# Nanobody against the *Rhodothermus profundi* single-strand DNA-binding protein

The binder covers a largely greasy surface, formed by strands and a short helical stretch and edged with charged residues and loops. The target is a single-strand DNA-binding protein, a family that coats exposed single-stranded DNA in cells. The structures are models, and every effect on binding described here rests on a computed interface score, not a laboratory measurement.

Target sequence: MGQEHLQRTVNQVILLGRLAVLPERMSEEKGLPVCRMQLVTEEWTHDAAGALTTRTEHHVLQAEGALADFCLQRLVPGQQLYIEGVLRRNEQAAHGQPWPVVVHVQKLLVASWKTDIEAEDREPQ

Starting nanobody (VHH): QVQLQESGGGLVQAGGSLRLSCAASGGTSNIFNMAWFRQAPGKAREFAAGIIVPIGVTDYEDSVKGRFTISRDNAKNTMYLQMNSLKPEDTAVYYCAAFLWPPDGVGELPRDDYYWGKGTQVTVSS

Residues are numbered sequentially along each chain, not by an antibody scheme.

In the starting model, CDR3 did most of the work. Binder Phe99, Trp101 and Pro102 rested against target Leu109, while Val106 met target Leu67 and Phe70. Binder Gly105 and Gly107 made backbone-to-backbone hydrogen bonds with target Leu108, and Gly107 also with Val110. Glu108 formed a salt bridge with target Arg74, and Arg111 one with target Glu120. From CDR2, Ile52 and Ile55 reached target Tyr82, and Asp59 paired with target Lys114. This design was the first template.

## Step 1: p.Ala98Thr

p.Ala98Thr, in CDR3, left predicted affinity about level with the template, which was kept. Neither Ala98 nor Thr98 had a steady contact with the target, which probably explains the small effect. Elsewhere, binder Arg111 no longer rested against target Glu120, nor Tyr114 against target Ile117.

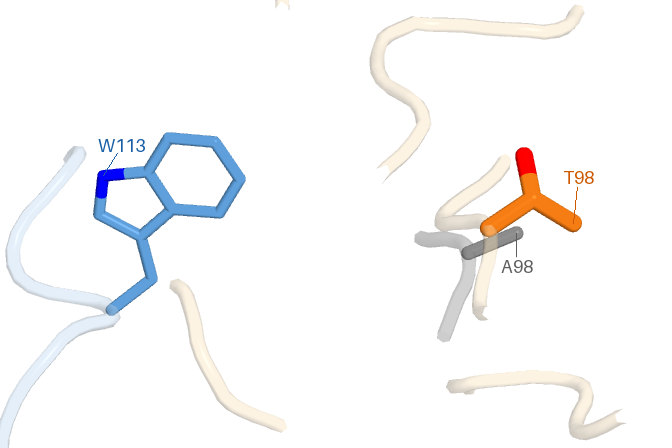
The p.Ala98Thr mutation, with the old side chain in gray, the new one in orange and target Trp113 in blue. Dashes in these pictures mark polar contacts in a single prediction; the discussion ignores those that don't recur across predictions.

## Step 2: p.Tyr114His

p.Tyr114His, late in CDR3, ranked on a par with the template in silico and was not carried forward. Tyr114 had lain against target Ile117, whereas His114 only grazed target Arg122. The contact with Ile117 therefore seems to have contributed little to the prediction.

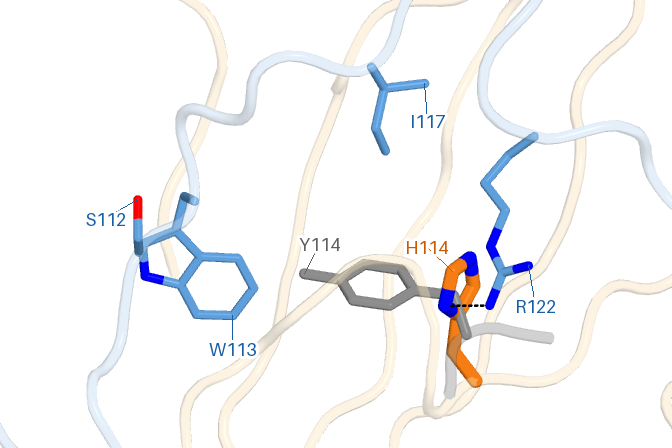
The p.Tyr114His mutation near target Ser112, Trp113, Ile117 and Arg122.

## Step 3: p.Pro102Leu/Asp104Gly/Val106Tyr

The CDR3 combination p.Pro102Leu/Asp104Gly/Val106Tyr underperformed the template in silico, so the template stayed. Pro102 had touched target Leu109 and Val106 had touched target Leu67 and Phe70, while Asp104 had no steady partner. The model gave no reliable placement for the variant, so its new contacts cannot be read, nor can the loss be assigned to one mutation.

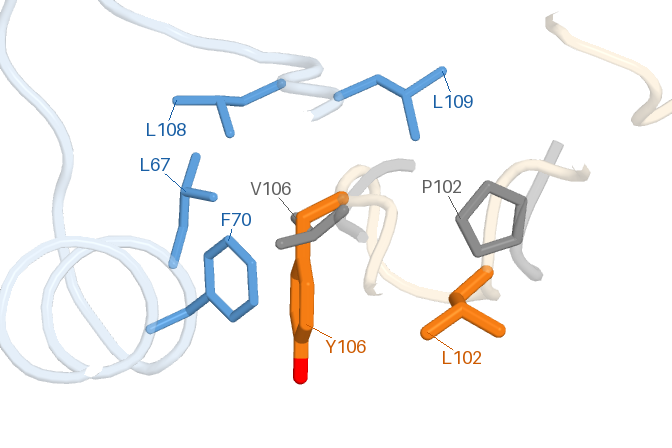
The p.Val106Tyr and p.Pro102Leu mutations near target Leu67, Phe70, Leu108 and Leu109.

## Step 4: p.Phe99Tyr

p.Phe99Tyr, at the start of the CDR3 contact region, made no clear difference to predicted binding, and the template did not change. Both aromatic side chains rested against target Leu109. That shared contact likely accounts for the similar ranking, with the extra hydroxyl apparently tolerated.

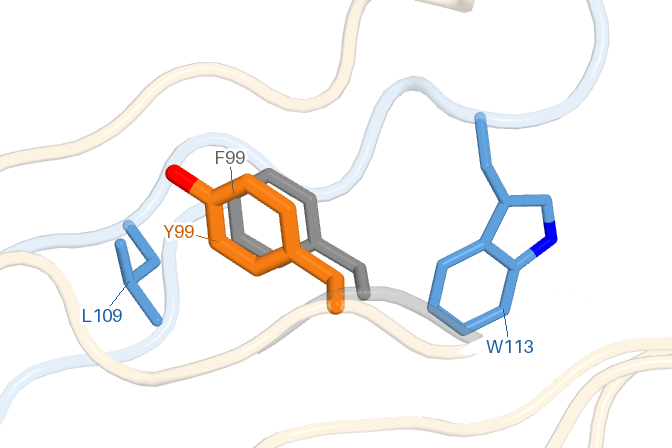
The p.Phe99Tyr mutation near target Leu109 and Trp113.

## Step 5: p.Ala35Leu/Ala98Tyr/Gly107Met

Mutations in CDR1 and CDR3 were combined as p.Ala35Leu/Ala98Tyr/Gly107Met, and predicted affinity was lower; the template was retained. Ala35 had grazed target Trp113, Ala98 had no steady contact, and Gly107 had hydrogen-bonded through its backbone to target Leu108 and Val110. The variant's pose was too uncertain to show what replaced these contacts. Side-chain bulk at Gly107 may have been a problem, but the other two changes were not separated from it.

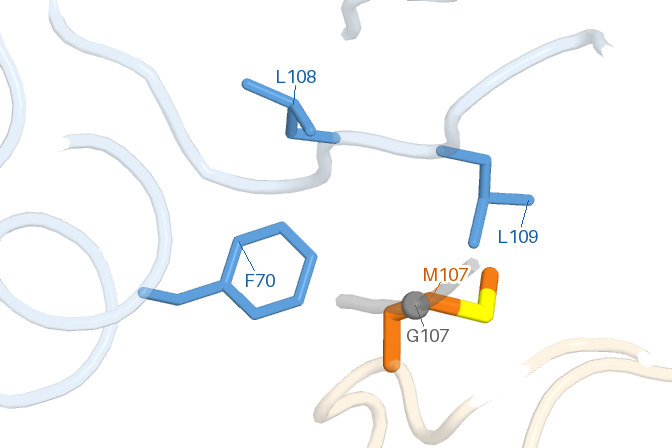
The p.Gly107Met mutation, laid onto the earlier design's pose, near target Phe70, Leu108 and Leu109.

## Step 6: p.Asn33Gln/Arg111Glu/Asp113Tyr

With p.Asn33Gln/Arg111Glu/Asp113Tyr, spanning CDR1 and CDR3, predicted binding was weaker, and the mutations were dropped. Asn33 had rested against target Trp113, and Asp113 had no steady contact. Arg111 had paired with target Glu120 and hydrogen-bonded to the backbone of target Ala119. Glu111 would put a negative charge where a positive one had met Glu120, a plausible penalty, though the model offered no dependable pose and the three effects remain entangled.

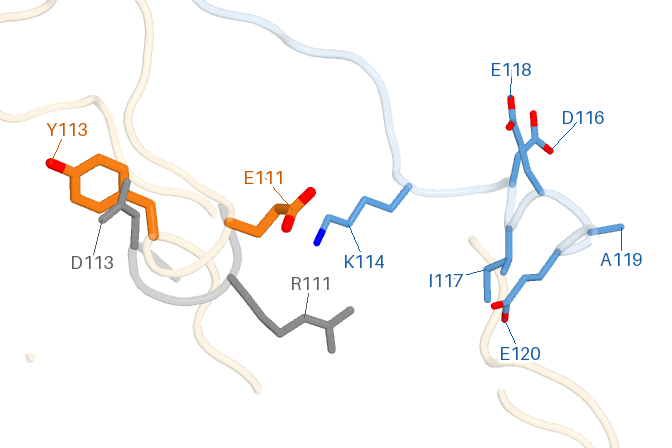
The p.Arg111Glu and p.Asp113Tyr mutations near target Lys114, Asp116, Ile117, Glu118, Ala119 and Glu120.

## Step 7: p.Ala35Tyr

p.Ala35Tyr, a single change in CDR1, ranked lower than the template in silico and was not kept. The small Ala35 had only a light contact with target Trp113. Tyrosine is far larger, so crowding is a reasonable inference, but the uncertain pose could not confirm it.

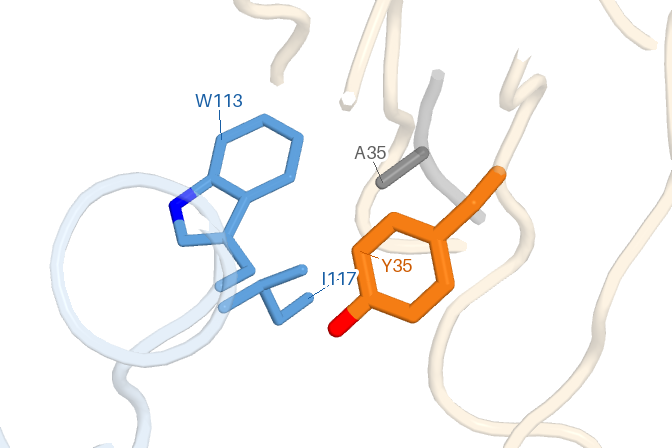
The p.Ala35Tyr mutation near target Trp113 and Ile117.

## Step 8: p.Asp104His

p.Asp104His, in CDR3, came out even with the template in predicted affinity, and the template stood. Neither side chain had a steady target contact. The pose nevertheless shifted: binder Phe37 and Tyr114 both left target Ile117, and Arg111 left target Glu120. The contacts do not show why these losses had so little effect.

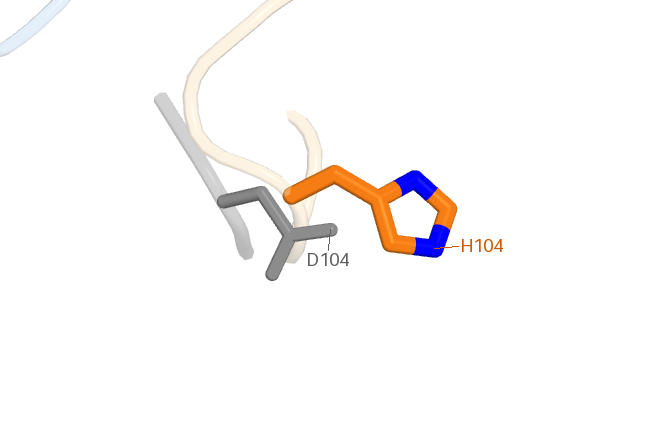
The p.Asp104His mutation, with no target residue close enough to be drawn.

## Step 9: p.Asp59Gln/Ala97Trp/Gly107Val

The set p.Asp59Gln/Ala97Trp/Gly107Val, in CDR2 and CDR3, had far lower predicted affinity, leaving the template in place. Asp59 had formed a salt bridge with target Lys114, which neutral glutamine cannot reproduce. Ala97 had no steady contact, and Gly107 supplied backbone hydrogen bonds to target Leu108 and Val110. Loss of the charge pair may have contributed, but the mutations were not tested apart and the pose was unreliable.

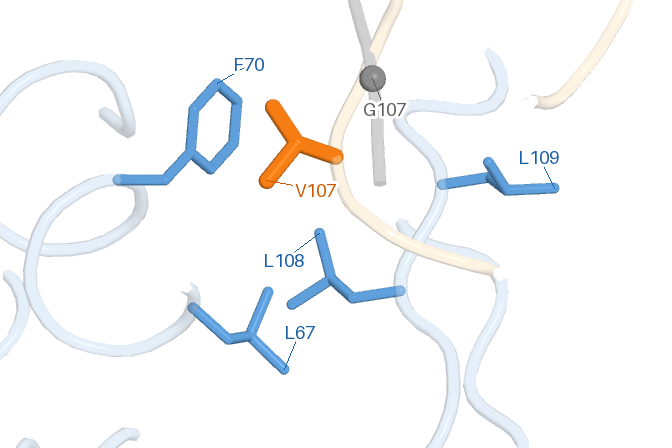
The p.Gly107Val mutation near target Leu67, Phe70, Leu108 and Leu109.

## Step 10: p.Pro54Phe/Gly107Leu/Glu108Ala

p.Pro54Phe/Gly107Leu/Glu108Ala, again across CDR2 and CDR3, greatly underperformed the template in silico and went no further. Pro54 had grazed target Tyr82, and Gly107 had made its two backbone bonds. Glu108 had touched target Phe70 and Val110 and paired with Arg74. Alanine is too small and uncharged to replace all of that, a possible part of the drop; with no trustworthy pose, the shares of the three mutations are unknown.

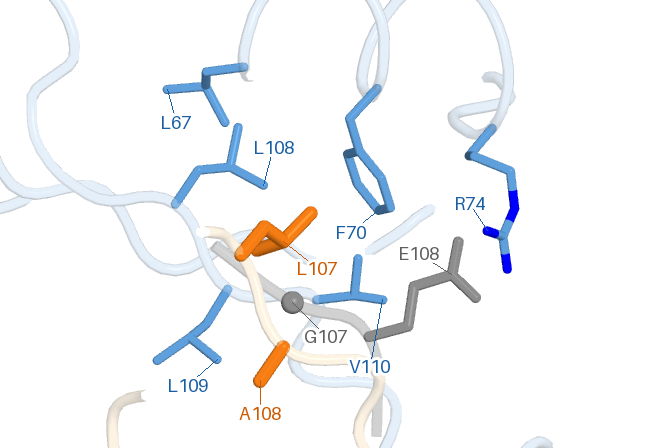
The p.Gly107Leu and p.Glu108Ala mutations near target Leu67, Phe70, Arg74, Leu108, Leu109 and Val110.

## Step 11: p.Tyr114Gln

p.Tyr114Gln, in CDR3, matched the template in predicted binding, so nothing was carried forward. Tyr114's contact with target Ile117 gave way to a hydrogen bond and close contact between Gln114 and target Arg122. The polar gain may have roughly offset the lost greasy contact.

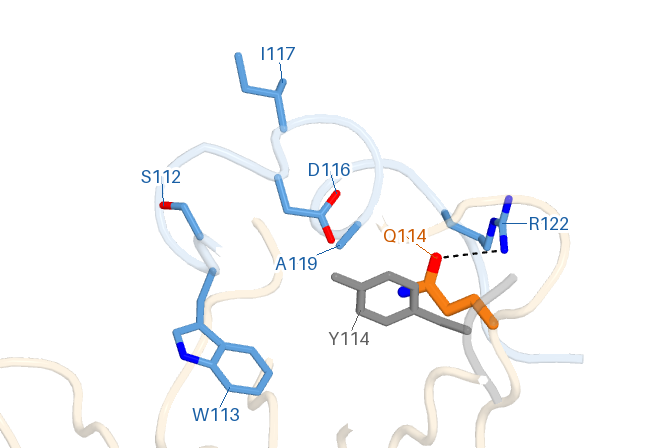
The p.Tyr114Gln mutation near target Ser112, Trp113, Asp116, Ile117, Ala119 and Arg122.

## Step 12: p.Val106Phe

p.Val106Phe, in CDR3, outperformed the template in silico and became the new template. Val106 had met target Leu67 and Phe70; Phe106 kept both and added target Ala66 and Leu108. The larger nonpolar side chain probably suited this greasy pocket. The contact between binder Arg111 and target Glu120 was lost without cancelling the gain.

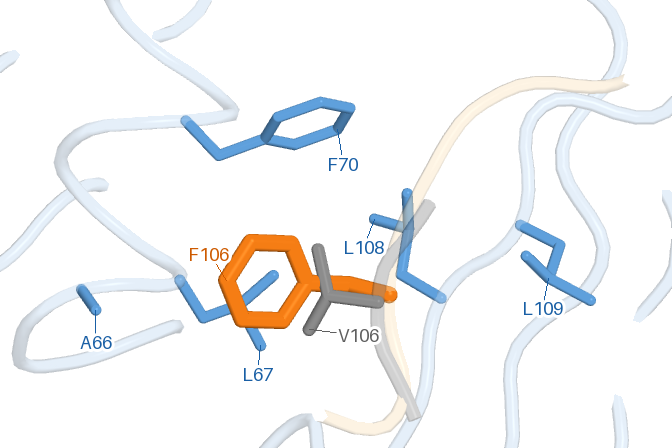
The p.Val106Phe mutation near target Ala66, Leu67, Phe70, Leu108 and Leu109.

## Step 13: p.Ile51Val

p.Ile51Val, in CDR2, was predicted to bind about as well as the template, which remained the Phe106 design. Both residues only brushed target Trp113. Trimming a similar nonpolar side chain at so slight a contact would be expected to matter little.

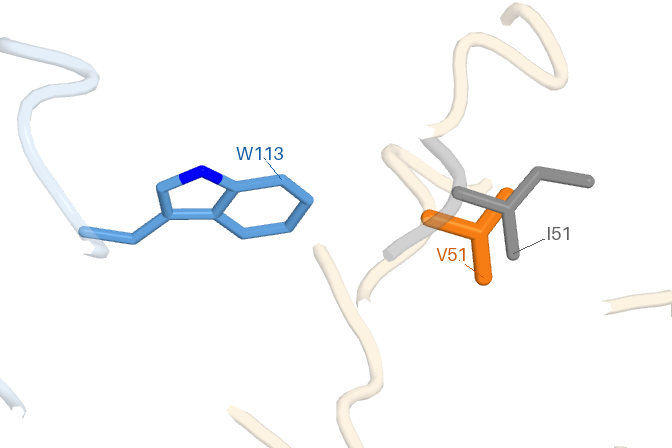
The p.Ile51Val mutation near target Trp113.

## Step 14: p.Pro54Gln/Gly105Glu/Glu108Tyr

p.Pro54Gln/Gly105Glu/Glu108Tyr, in CDR2 and CDR3, ranked below the template in silico and was set aside. Glu105 gained a salt bridge with target Lys107 and kept the backbone bond to target Leu108. Tyr108 still touched target Phe70 and Val110 but lost the salt bridge to Arg74, while Gln54 made only light contacts. Binder Asn33 also left target Trp113. These mixed gains and losses do not identify the cause.

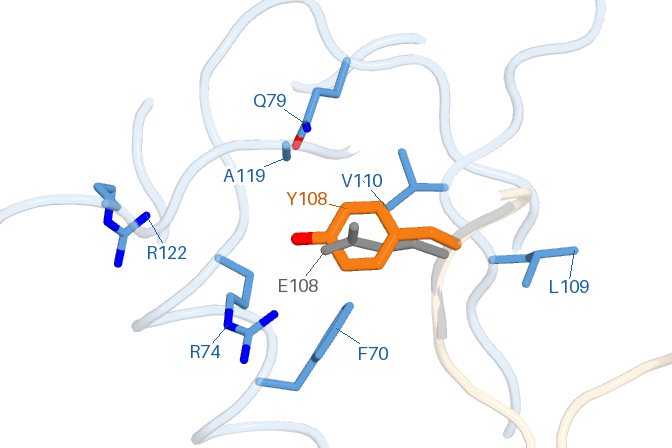
The p.Glu108Tyr mutation near target Phe70, Arg74, Gln79, Leu109, Val110, Ala119 and Arg122.

## Step 15: p.Arg111Tyr

p.Arg111Tyr, in CDR3, had higher predicted affinity and was adopted as the template. In the Phe106 template, Arg111 merely grazed target Phe70; Tyr111 instead rested against target Thr115. The aromatic side chain may simply have found a more useful contact there than the charged one.

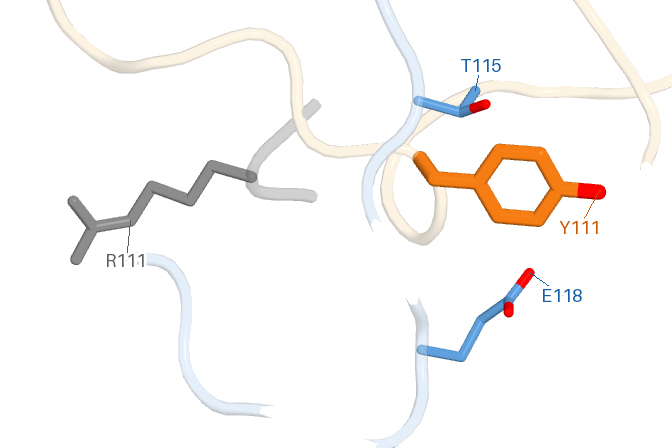
The p.Arg111Tyr mutation, with the old binder laid onto the new pose, near target Thr115 and Glu118.

## Step 16: p.Glu108Ile/Pro110Arg

The CDR3 pair p.Glu108Ile/Pro110Arg gave stronger predicted binding and was carried into the template. Ile108 gave up the salt bridge to target Arg74 but stayed against Phe70, Arg74 and Val110. Arg110, replacing a proline without a steady contact, brought a like charge close to Arg74, normally unfavorable. A nonpolar residue beside Phe70 and Val110 may have helped, yet the pair was never split.

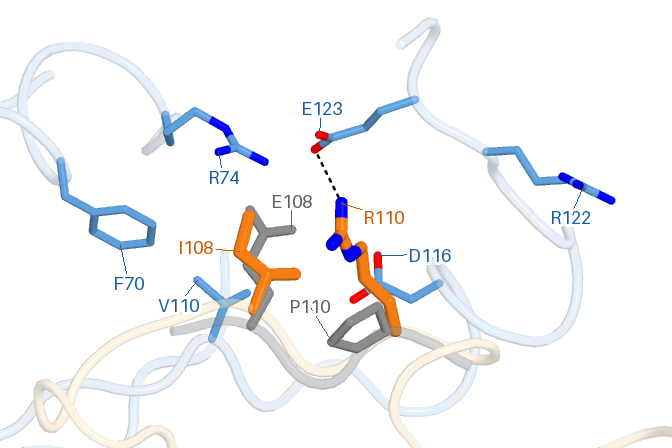
The p.Glu108Ile and p.Pro110Arg mutations near target Phe70, Arg74, Val110, Asp116, Arg122 and Glu123.

## Step 17: p.Asn33Gln/Gly50Lys/Leu109Ile

p.Asn33Gln/Gly50Lys/Leu109Ile, one mutation in each CDR, ranked higher than the template in silico and replaced it. Gln33 exchanged contact with target Trp113 for a hydrogen bond to Asp116. Lys50, where glycine had only grazed Trp113, formed a salt bridge with Asp116 and hydrogen-bonded to the backbone of Ala111. Binder Ile109 kept its contacts with target Leu109 and Ala111, added Val110 and Asp116, and gained backbone hydrogen bonds to Thr115 and Asp116. The new opposite-charge pairing is a likely contributor, but the three mutations cannot be ranked.

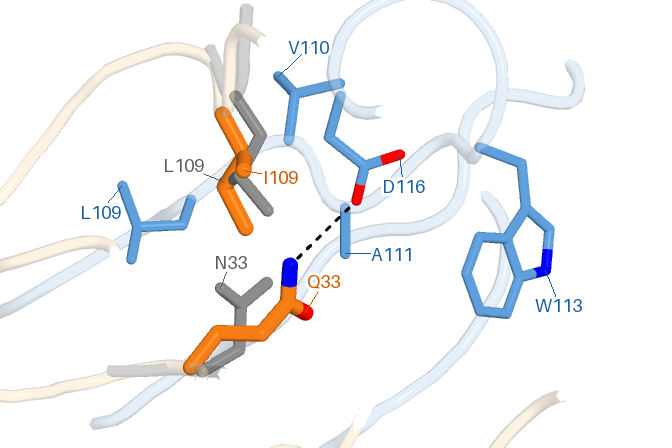
The p.Leu109Ile and p.Asn33Gln mutations near target Leu109, Val110, Ala111, Trp113 and Asp116.

## Step 18: p.Ile52Pro

p.Ile52Pro, in CDR2, weakened predicted binding, and the template was left as it was. Ile52 had rested against target Leu16 and Tyr82; Pro52 had no steady contact. Binder Ile55 also lost those two residues, and Gln33 lost its hydrogen bond to Asp116. Losing nonpolar contact at this edge is the likely reason.

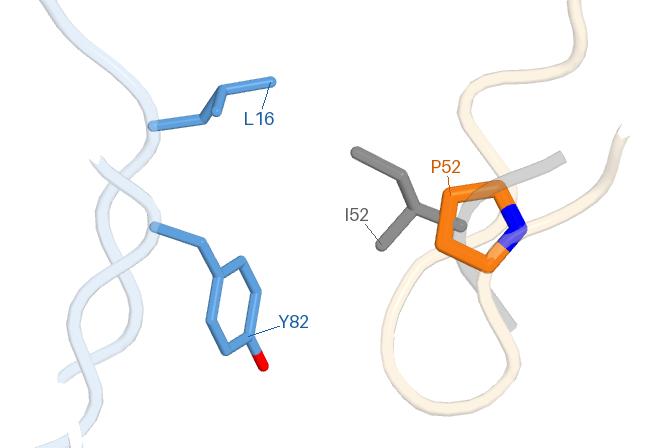
The p.Ile52Pro mutation near target Leu16 and Tyr82.

## Final design

The best design overall was the template set at p.Asn33Gln/Gly50Lys/Leu109Ile, which also carried p.Val106Phe, p.Arg111Tyr and p.Glu108Ile/Pro110Arg. Its predicted affinity was far higher than the starting nanobody's, and its modelled interface was confident.

Final nanobody: QVQLQESGGGLVQAGGSLRLSCAASGGTSNIFQMAWFRQAPGKAREFAAKIIVPIGVTDYEDSVKGRFTISRDNAKNTMYLQMNSLKPEDTAVYYCAAFLWPPDGFGIIRYDDYYWGKGTQVTVSS

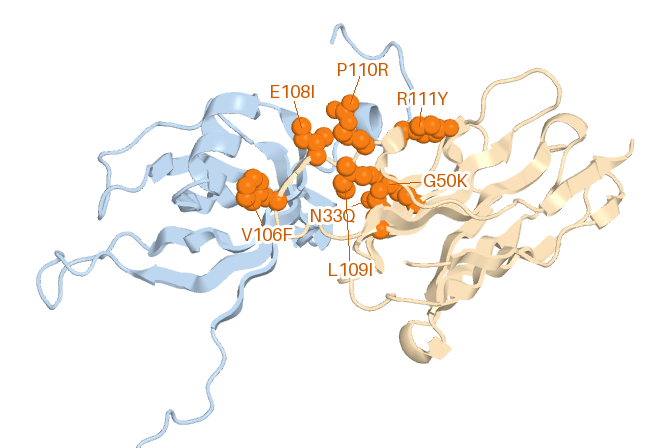
The whole final complex, with the target in pale blue, the binder in pale orange and the side chains that differ from the start as orange spheres.

## What this target wants from a binder

The predictions favored a nonpolar CDR3 core. The clearest lesson was at position 106, where phenylalanine alone beat valine by covering more of target Ala66, Leu67, Phe70 and Leu108; tyrosine there was tried only within a losing combination. Phe99 or Tyr99 served equally well against target Leu109. In CDR2, Ile52 suited target Leu16 and Tyr82, and proline did not.

At position 111, tyrosine alone beat arginine once Phe106 was in place. Position 108 is less settled: isoleucine appeared in a winning pair, alanine and tyrosine in losing sets. Near target Asp116, Lys50 offered a fitting positive charge, although its benefit was not separated from Gln33 and Ile109. Gln33 itself appeared in both a losing and a winning combination.

The predictions advised against a large aromatic at position 35. They also favored keeping Gly107, whose backbone paired with target Leu108 and Val110: every set replacing it fared worse, though always alongside other mutations. Arg110 near target Arg74 is best treated as a tolerated oddity, not a feature to copy. Positions 51, 98, 104 and 114 accepted the single changes tried with little predicted effect, so they offer room for other design needs.